Biochemist: The target is a pentatricopeptide repeat-containing protein from Glycine subgen. Soja: MPQRNIFSYNAILSVLTKFGKLDEALNVLKSMSEPDQCSWNAMVSSFAQHDRFEEALKFFDAMHSEDFVLSEHLFGSALSACSGLTDLNMVVQIHALISKSR

The starting design is a 90-residue minibinder: SIEGMSPEELLEKERRLIKRIKEMVKSDDDQSDILKRTAETVDKIFSKVEEVAAKNGNKDLLMMLLRMLQLIMRMMLKRYEEKAKKKKKQ

In silico complex, binder last:
């Protein structure tokens, strides 16, 4: 395995994120000396896709703070995460009401 | 700063920003399409956020959502203004 190759790290990230191994993907990301645009795009998109909405938004915010390019596709992922986090909050409120009524 | 604002203040600020951008792009169909589509999407999400806020939801979550919507809209507006300036120089 070519550990010095950015394409190899990004391929590993892609596999881990697609199968929902998001904490393992975080560990791989942390081991990378210079994550690139592709690395960060994969993290934002996959975390949003796997309902880790808050973390996806934190990655998006970090990309902005570090002056990475925020493409229109990535804005879509961030907006999807905002929508999902809003819907999740509504579900949590309903769950709390049901628990109280028991 | 945004981080020092109450949820109510940030709600009003975001509402005004969305309204301003919608009015700005109303008369320019050529180069504002991406900004228009983004503003419409943000408006839909913002409406859901307002509904959550009315139900006395989690304030930390609300602040995060409002901050992110504000960031996205301001970034898109900045890109629109930069492109408009380049077109006038040509």
């Amino acid at each position: 395995m070519p550990q010095r190759n950015i394409f190899s790290y990004n391929a590993i990230l892609s596999v881990l994120t697609k199968f929902g191994k998001l904490d393992e993907a975080l560990n791989v990301l942390k081991s990378m000396s210079e994550p690139d645009q592709c690395s960060w795009n994969a993290m934002v998109s996959s975390f949003a896709q796997h309902d880790r909405f808050e973390e996806a938004l934190k990655f998006f915010d970090a990309m902005h703070s570090e002056d990475f390019v925020l493409s229109e596709h990535l804005f879509g992922s961030a907006l999807s995460a905002c929508s999902g986090l809003t819907d999740l909050n509504m579900v949590v409120q309903i769950h709390a009401l049901i628990s109280k009524s028991r | 700063s945004i981080e020092g604002m109450s949820p109510e203040e940030l709600l009003e600020k975001e509402r005004r920003l969305i309204k301003r951008i919608k009015e700005m792009v109303k008369s320019d169909d050529d180069q504002s399409d991406i900004l228009k589509r983004t503003a419409e999407t943000v408006d839909k999400i913002f409406s859901k956020v307002e509904e959550v806020a009315a139900k006395n939801g989690n304030k930390d979550l609300l602040m995060m959502l409002l901050r992110m919507l504000q960031l996205i809209m301001r970034m898109m507006l900045k890109r629109y203004e930069e492109k408009a300036k380049k077109k006038k120089k040509q």

Where do they meet?

Structural biologist: The binder's second and third helices lie against a mostly helical site. The target offers nonpolar Leu57, Phe60, Phe75, Leu79, Cys82, Leu85 and Met90, along with acidic Glu54, Asp61, Glu72 and Asp87. All structures and binding effects here, however plausible, are computed rather than measured.

Biochemist: The first trial is T41K+M64F. What do those binder residues touch beforehand, and what happens?

Structural biologist: Thr41, in helix 2, meets target Leu79; Met64, in helix 3, meets target Glu54 and Leu57. The predicted gain is large, making this the best design so far. Phe64 adds target Lys58 and Leu85, while Lys41 only grazes the surface. The ring's broader packing may explain it, though neither mutation is isolated.

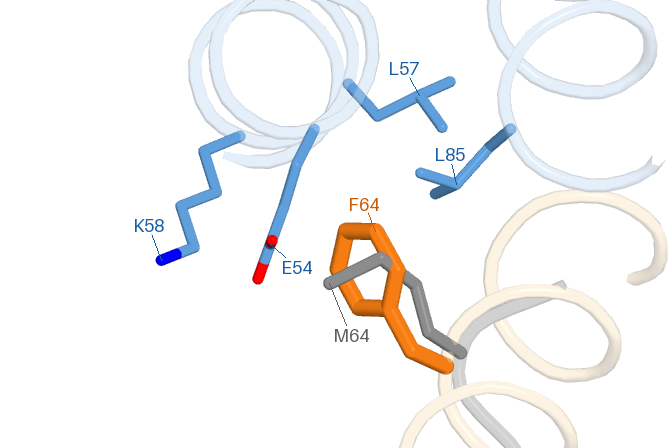
M64F, old side chain gray and new orange, with target Glu54, Leu57, Lys58 and Leu85 in blue. Only one of the repeated predictions is pictured each time, with dashes for its possible hydrogen bonds; the text follows the consensus of the predictions, so the two can differ.

Biochemist: Carrying both forward, what about L61K?

Structural biologist: Leu61, in helix 3, rests on target Leu85 and Asn89. The mutation is predicted to be damaging and is dropped. Lysine forms a salt bridge with target Glu54, which apparently cannot repay the lost packing in this design.

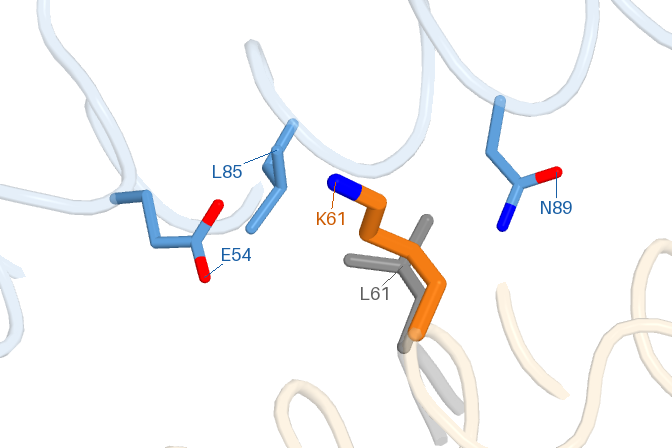
L61K with target Glu54, Leu85 and Asn89.

Biochemist: And V49A+V52E+L69W?

Structural biologist: In helix 2, Val49 brushes target Thr86 and Val52 contacts Met90; in helix 3, Leu69 covers target Cys82. The predicted loss is large. No reliable complex emerges, perhaps because a charge suits methionine poorly or tryptophan needs too much room.

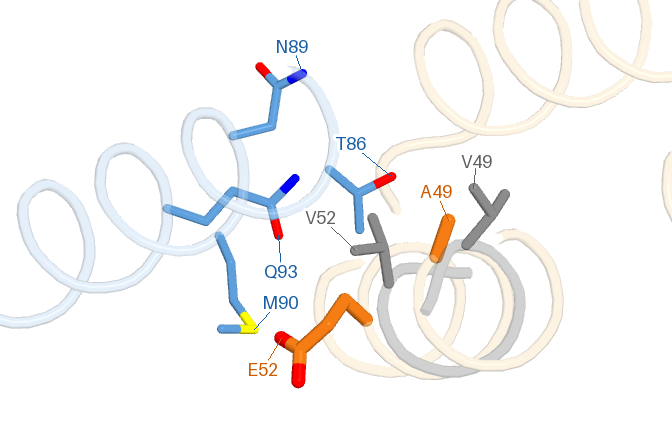
V52E and V49A with target Thr86, Asn89, Met90 and Gln93.

Biochemist: How does L69G+R79F fare?

Structural biologist: Leu69 sits on target Cys82, while Arg79, further along helix 3, hydrogen-bonds to the target's Leu70 backbone and leans on Phe75. The pair is predicted to be very damaging, leaving the binder's placement uncertain. Glycine may loosen the helix, and a phenylalanine side chain cannot make that hydrogen bond.

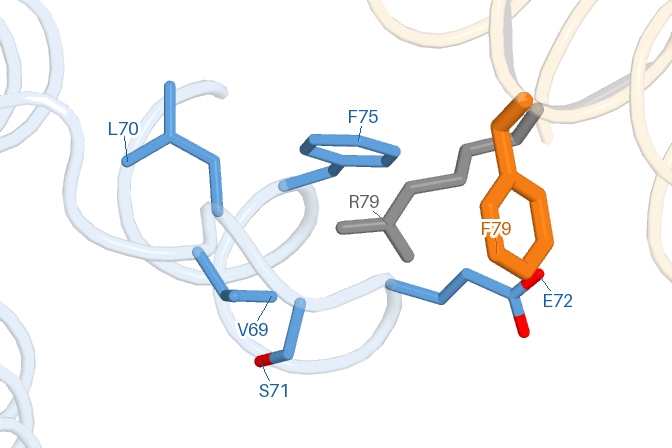
R79F laid onto the earlier pose, with target Leu70, Glu72 and Phe75.

Biochemist: What about V42T+L71F?

Structural biologist: Val42, in helix 2, touches target Leu79; Leu71, in helix 3, touches target Phe60 and His64. A large predicted loss follows, with no dependable arrangement to inspect. Either a hydroxyl against leucine or a crowded ring could be responsible.

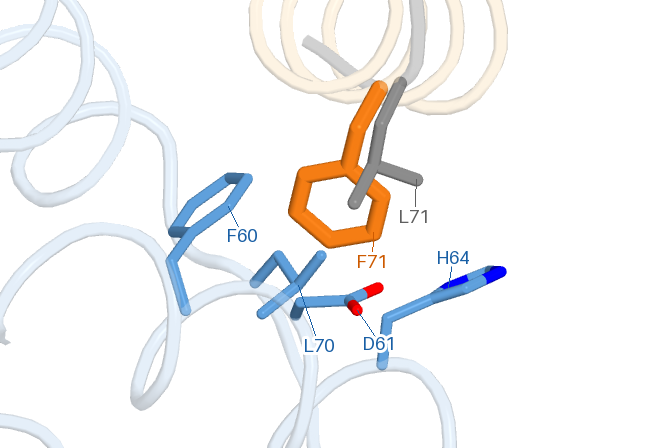
L71F laid onto the earlier pose, with target Phe60, Asp61 and His64.

Biochemist: And L61F+L71F+M76I, all in helix 3?

Structural biologist: Leu61 meets target Leu85 and Asn89, Leu71 meets target Phe60 and His64, and Met76 meets target Phe75. This is predicted to be severely damaging, and the docking is unresolved. Every replacement is hydrophobic, so shape is the likelier problem.

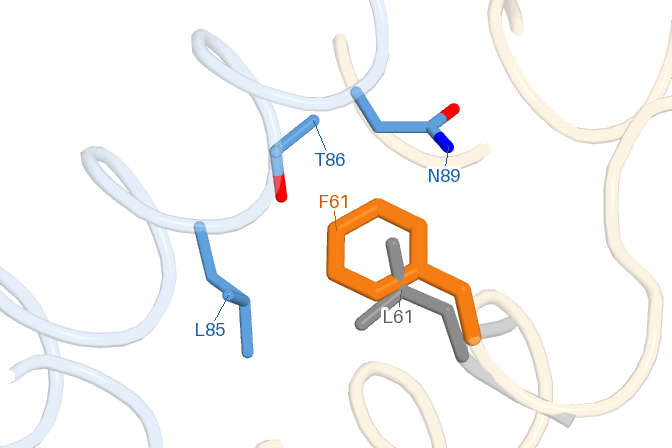
L61F laid onto the earlier pose, with target Leu85, Thr86 and Asn89.

Biochemist: What does L65M+I72E+R79N do on that helix?

Structural biologist: Leu65 lies against target Cys82, Leu85 and Thr86, Ile72 against target Phe60, Ala78 and Leu79, and Arg79 against target Leu70 and Phe75. The result is a large predicted loss without a credible complex. Burying glutamate among nonpolar residues is my main suspect, though the other mutations may contribute.

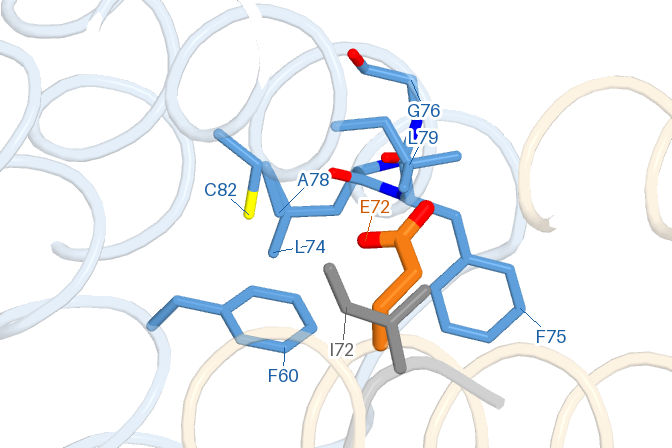
I72E laid onto the earlier pose, with target Phe60, Phe75, Ala78 and Leu79.

Biochemist: And M68Y alone?

Structural biologist: Met68, midway along helix 3, contacts target Leu57 and Asp61. Tyrosine is predicted to be highly damaging, and the binder has no clear placement. A rigid ring with a polar tip probably cannot fit where flexible methionine does.

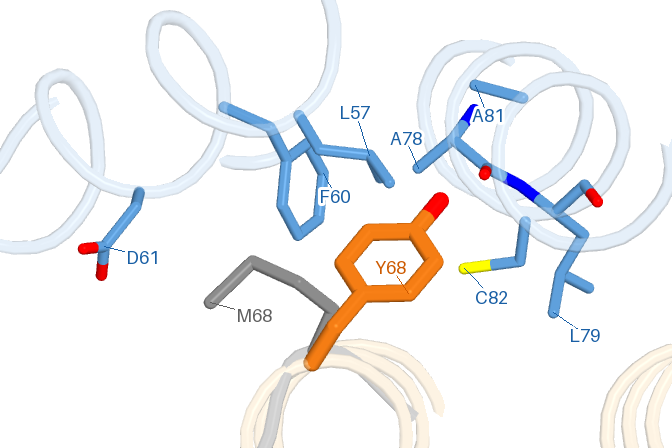
M68Y laid onto the earlier pose, with target Leu57, Phe60, Asp61 and Cys82.

Biochemist: What about K55M?

Structural biologist: Lys55, in helix 2, just reaches target Gln93. Methionine is predicted to be advantageous and joins T41K+M64F in the best design so far. It settles against target Gln93 and Ile94, so an uncharged side chain probably extends the hydrophobic interface.

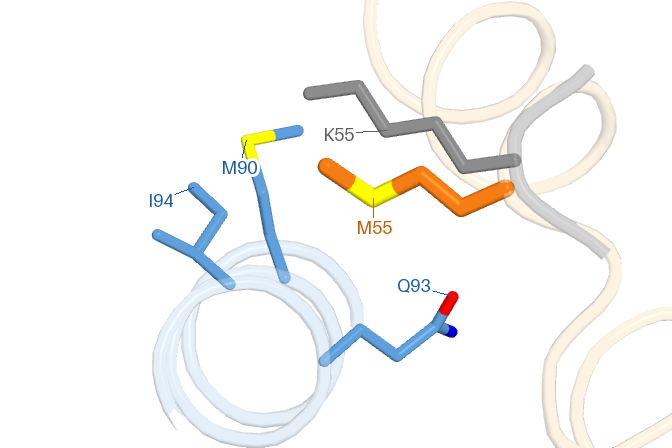
K55M with target Met90, Gln93 and Ile94.

Biochemist: From there, E51G+L65K+R74K?

Structural biologist: Glu51, in helix 2, rests on target Met90. Leu65 covers target Cys82, Leu85 and Thr86, and Arg74, in helix 3, skims target His64. The predicted loss is large, with no trustworthy pose. Lysine at 65 may bury a charge, and glycine may weaken its helix.

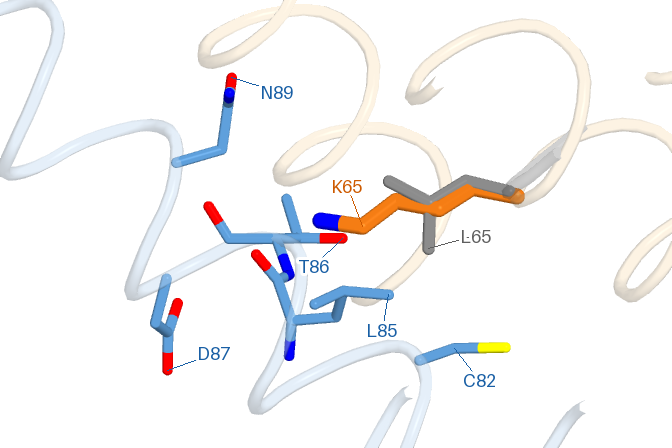
L65K laid onto the earlier pose, with target Cys82, Leu85 and Thr86.

Biochemist: How about V42L+K48T+L61I?

Structural biologist: Val42 touches target Leu79, and Leu61 target Leu85 and Asn89. Lys48, in helix 2, hydrogen-bonds to target Ser83 and pairs with Asp87. These mutations are predicted to be very damaging. The binder docks differently: Leu42 and Thr48 lack stable partners, and Ile61 meets target Phe53 and Cys82. Losing the lysine may remove a positioning anchor.

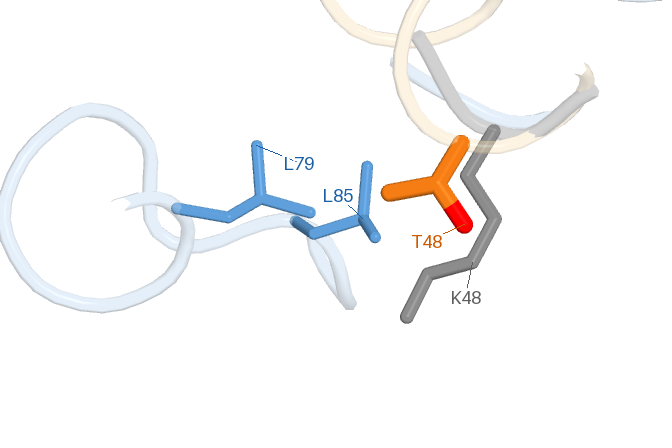
K48T, the old binder laid onto the new pose, with target Leu79 and Leu85.

Biochemist: And V52A+N58Q+L69A?

Structural biologist: Val52 contacts target Met90, loop residue Asn58 brushes target Asn89 and Gln93, and Leu69 contacts target Cys82. This brings a large predicted loss and an uncertain complex. The alanines plausibly leave gaps in the packing.

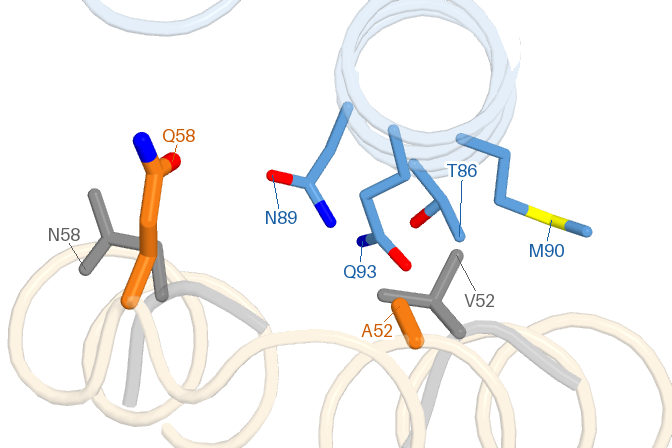
V52A and N58Q with target Thr86, Asn89, Met90 and Gln93.

Biochemist: What does K48Y do by itself?

Structural biologist: Lys48 holds target Ser83 and Asp87. Replacing it is predicted to be severely damaging, and no convincing pose remains. Tyrosine cannot form the salt bridge, which supports the anchor idea, although its bulk could also hurt.

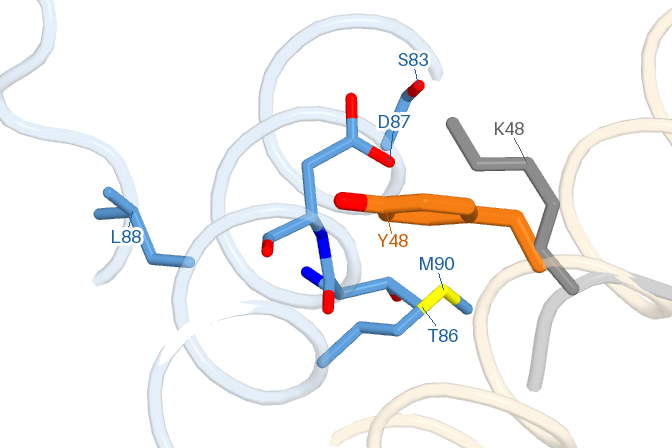
K48Y laid onto the earlier pose, with target Ser83, Asp87 and Met90.

Biochemist: And T38N+L61K+L65I?

Structural biologist: Thr38, in helix 2, touches target Phe75; Leu61 touches target Leu85 and Asn89; Leu65 touches target Cys82, Leu85 and Thr86. A predicted gain makes this the best design so far. Asn38 hydrogen-bonds to the target's Glu72 backbone and meets Leu79, while Ile65 retains target Leu85 and Thr86. Binder Ser32 and Lys41 gain hydrogen bonds to target Glu72 and Ser80, respectively. Lys61 again pairs with target Glu54, but now also preserves leucine's contacts. That may explain why a mutation unfavorable alone fits here, though the credit cannot be divided.

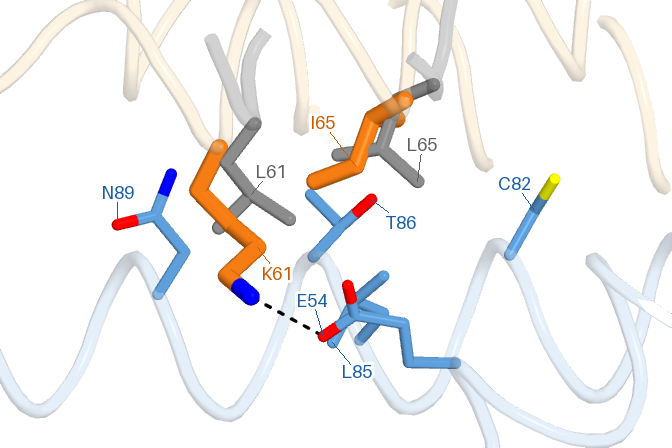
L65I and L61K with target Glu54, Cys82, Leu85, Thr86 and Asn89.

Biochemist: Building on that, S32T+N58D+L71F?

Structural biologist: Loop residue Ser32 bonds to target Glu72, Asn58 grazes target Gln93, and Leu71 meets target Phe60, Asp61 and His64. The predicted loss is large. Thr32 loses the hydrogen bond, Asp58 only brushes target Asn89, and binder Phe71 and Met68 both lack contact with target Asp61. Those changes seem to outweigh a new salt bridge from binder Arg79 to target Glu72.

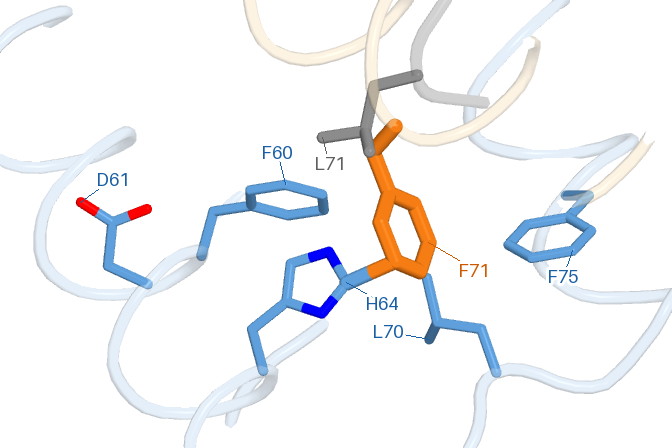
L71F with target Phe60, Asp61 and His64.

Biochemist: What about L35V+L69V+M75I?

Structural biologist: Leu35, in helix 2, lightly touches target Glu72, as Leu69 does target Leu79 and Cys82. Met75, in helix 3, lies on target His64, Leu70 and Phe75. The set is predicted to be tolerated, without improvement, and is not kept. The valines sit more firmly on target Glu72 and Cys82, and Ile75 adds target Phe60. Losses elsewhere, including binder Ser32's hydrogen bond, may cancel this.

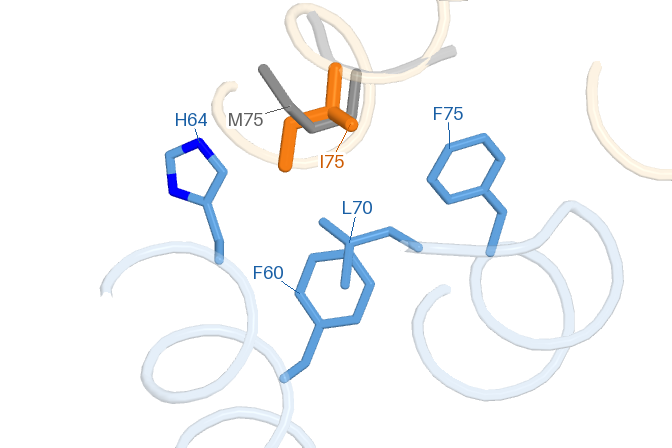
M75I with target Phe60, His64, Leu70 and Phe75.

Biochemist: And M55E+F64M+M75L?

Structural biologist: Met55 covers target Gln93 and Ile94; Phe64 covers target Glu54, Leu57 and Leu85; Met75 covers target His64, Leu70 and Phe75. This is predicted to be very damaging. Glu55 gives up target Ile94, Met64 gives up target Leu57, and Leu75 trades target His64 and Leu70 for Phe60. Thinner hydrophobic packing at these positions is a likely cause.

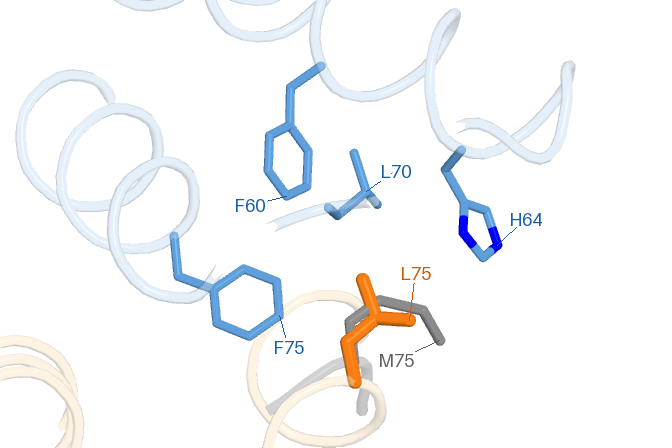
M75L with target Phe60, His64, Leu70 and Phe75.

Biochemist: How does V52L+R79D fare?

Structural biologist: Val52 rests on target Met90, and Arg79 on target Phe75. Predicted binding is essentially unchanged, so neither mutation is retained. Leu52 adds target Thr86 and Asn89, while Asp79 keeps its contact but sits near the target's like-charged Glu72. Extra packing may offset repulsion.

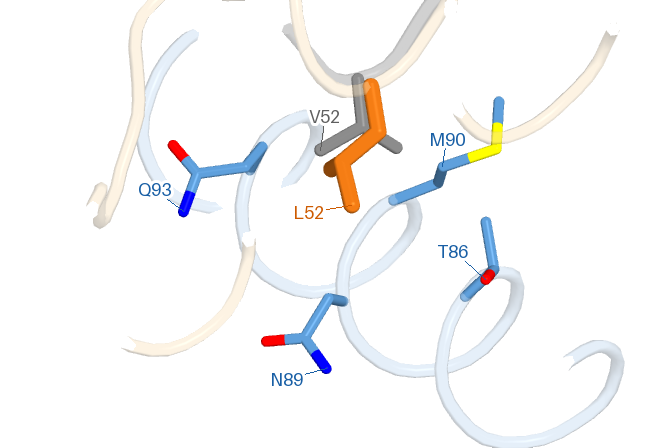
V52L with target Thr86, Asn89, Met90 and Gln93.

Biochemist: Which design is best overall?

Structural biologist: The one carrying T38N+T41K+K55M+L61K+M64F+L65I, a large predicted gain over the start: SIEGMSPEELLEKERRLIKRIKEMVKSDDDQSDILKRNAEKVDKIFSKVEEVAAMNGNKDKLMFILRMLQLIMRMMLKRYEEKAKKKKKQ

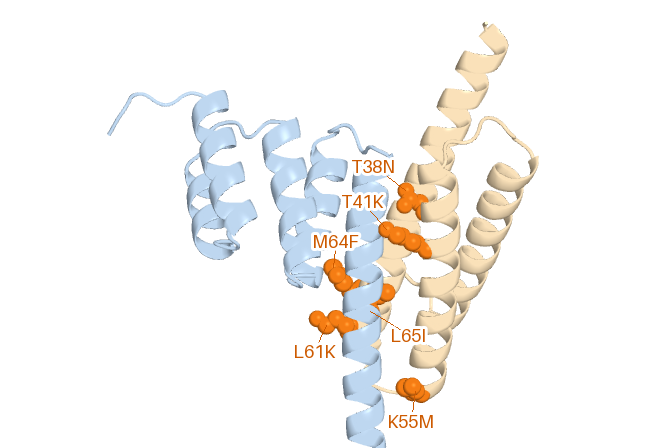
The final complex, target pale blue and binder pale orange, with side chains changed from the start as orange spheres.

Biochemist: So what does this target want from a binder?

Structural biologist: The predictions favor a closely fitted hydrophobic face across two helices. Binder Val42 and Ile45 cover target Leu79, Val52 covers target Met90, and Met55 reaches target Ile94, the only gain traced to a single mutation. Binder Phe64, Ile65 and Met68 cover the area of target Leu57 and Leu85, while binder Leu71, Ile72, Met75 and Met76 surround target Phe60 and Phe75.

Around that face, they favor lysines opposite acids: binder Lys48 for target Asp87, and Lys61 for target Glu54, though the latter is favored only alongside T38N+L65I. Binder Ser32, Asn38 and Lys41 supply hydrogen bonds. Modest aliphatic swaps at binder positions 35, 52, 69 and 75 can be tolerated, as can aspartate at 79, in the combinations tried.

The predictions argue most directly against tyrosine at binder positions 48 and 68. On weaker evidence, from combined mutations, they also disfavor phenylalanine at 71, charges at 52, 55, 65 or 72, and very small or very bulky residues at 69.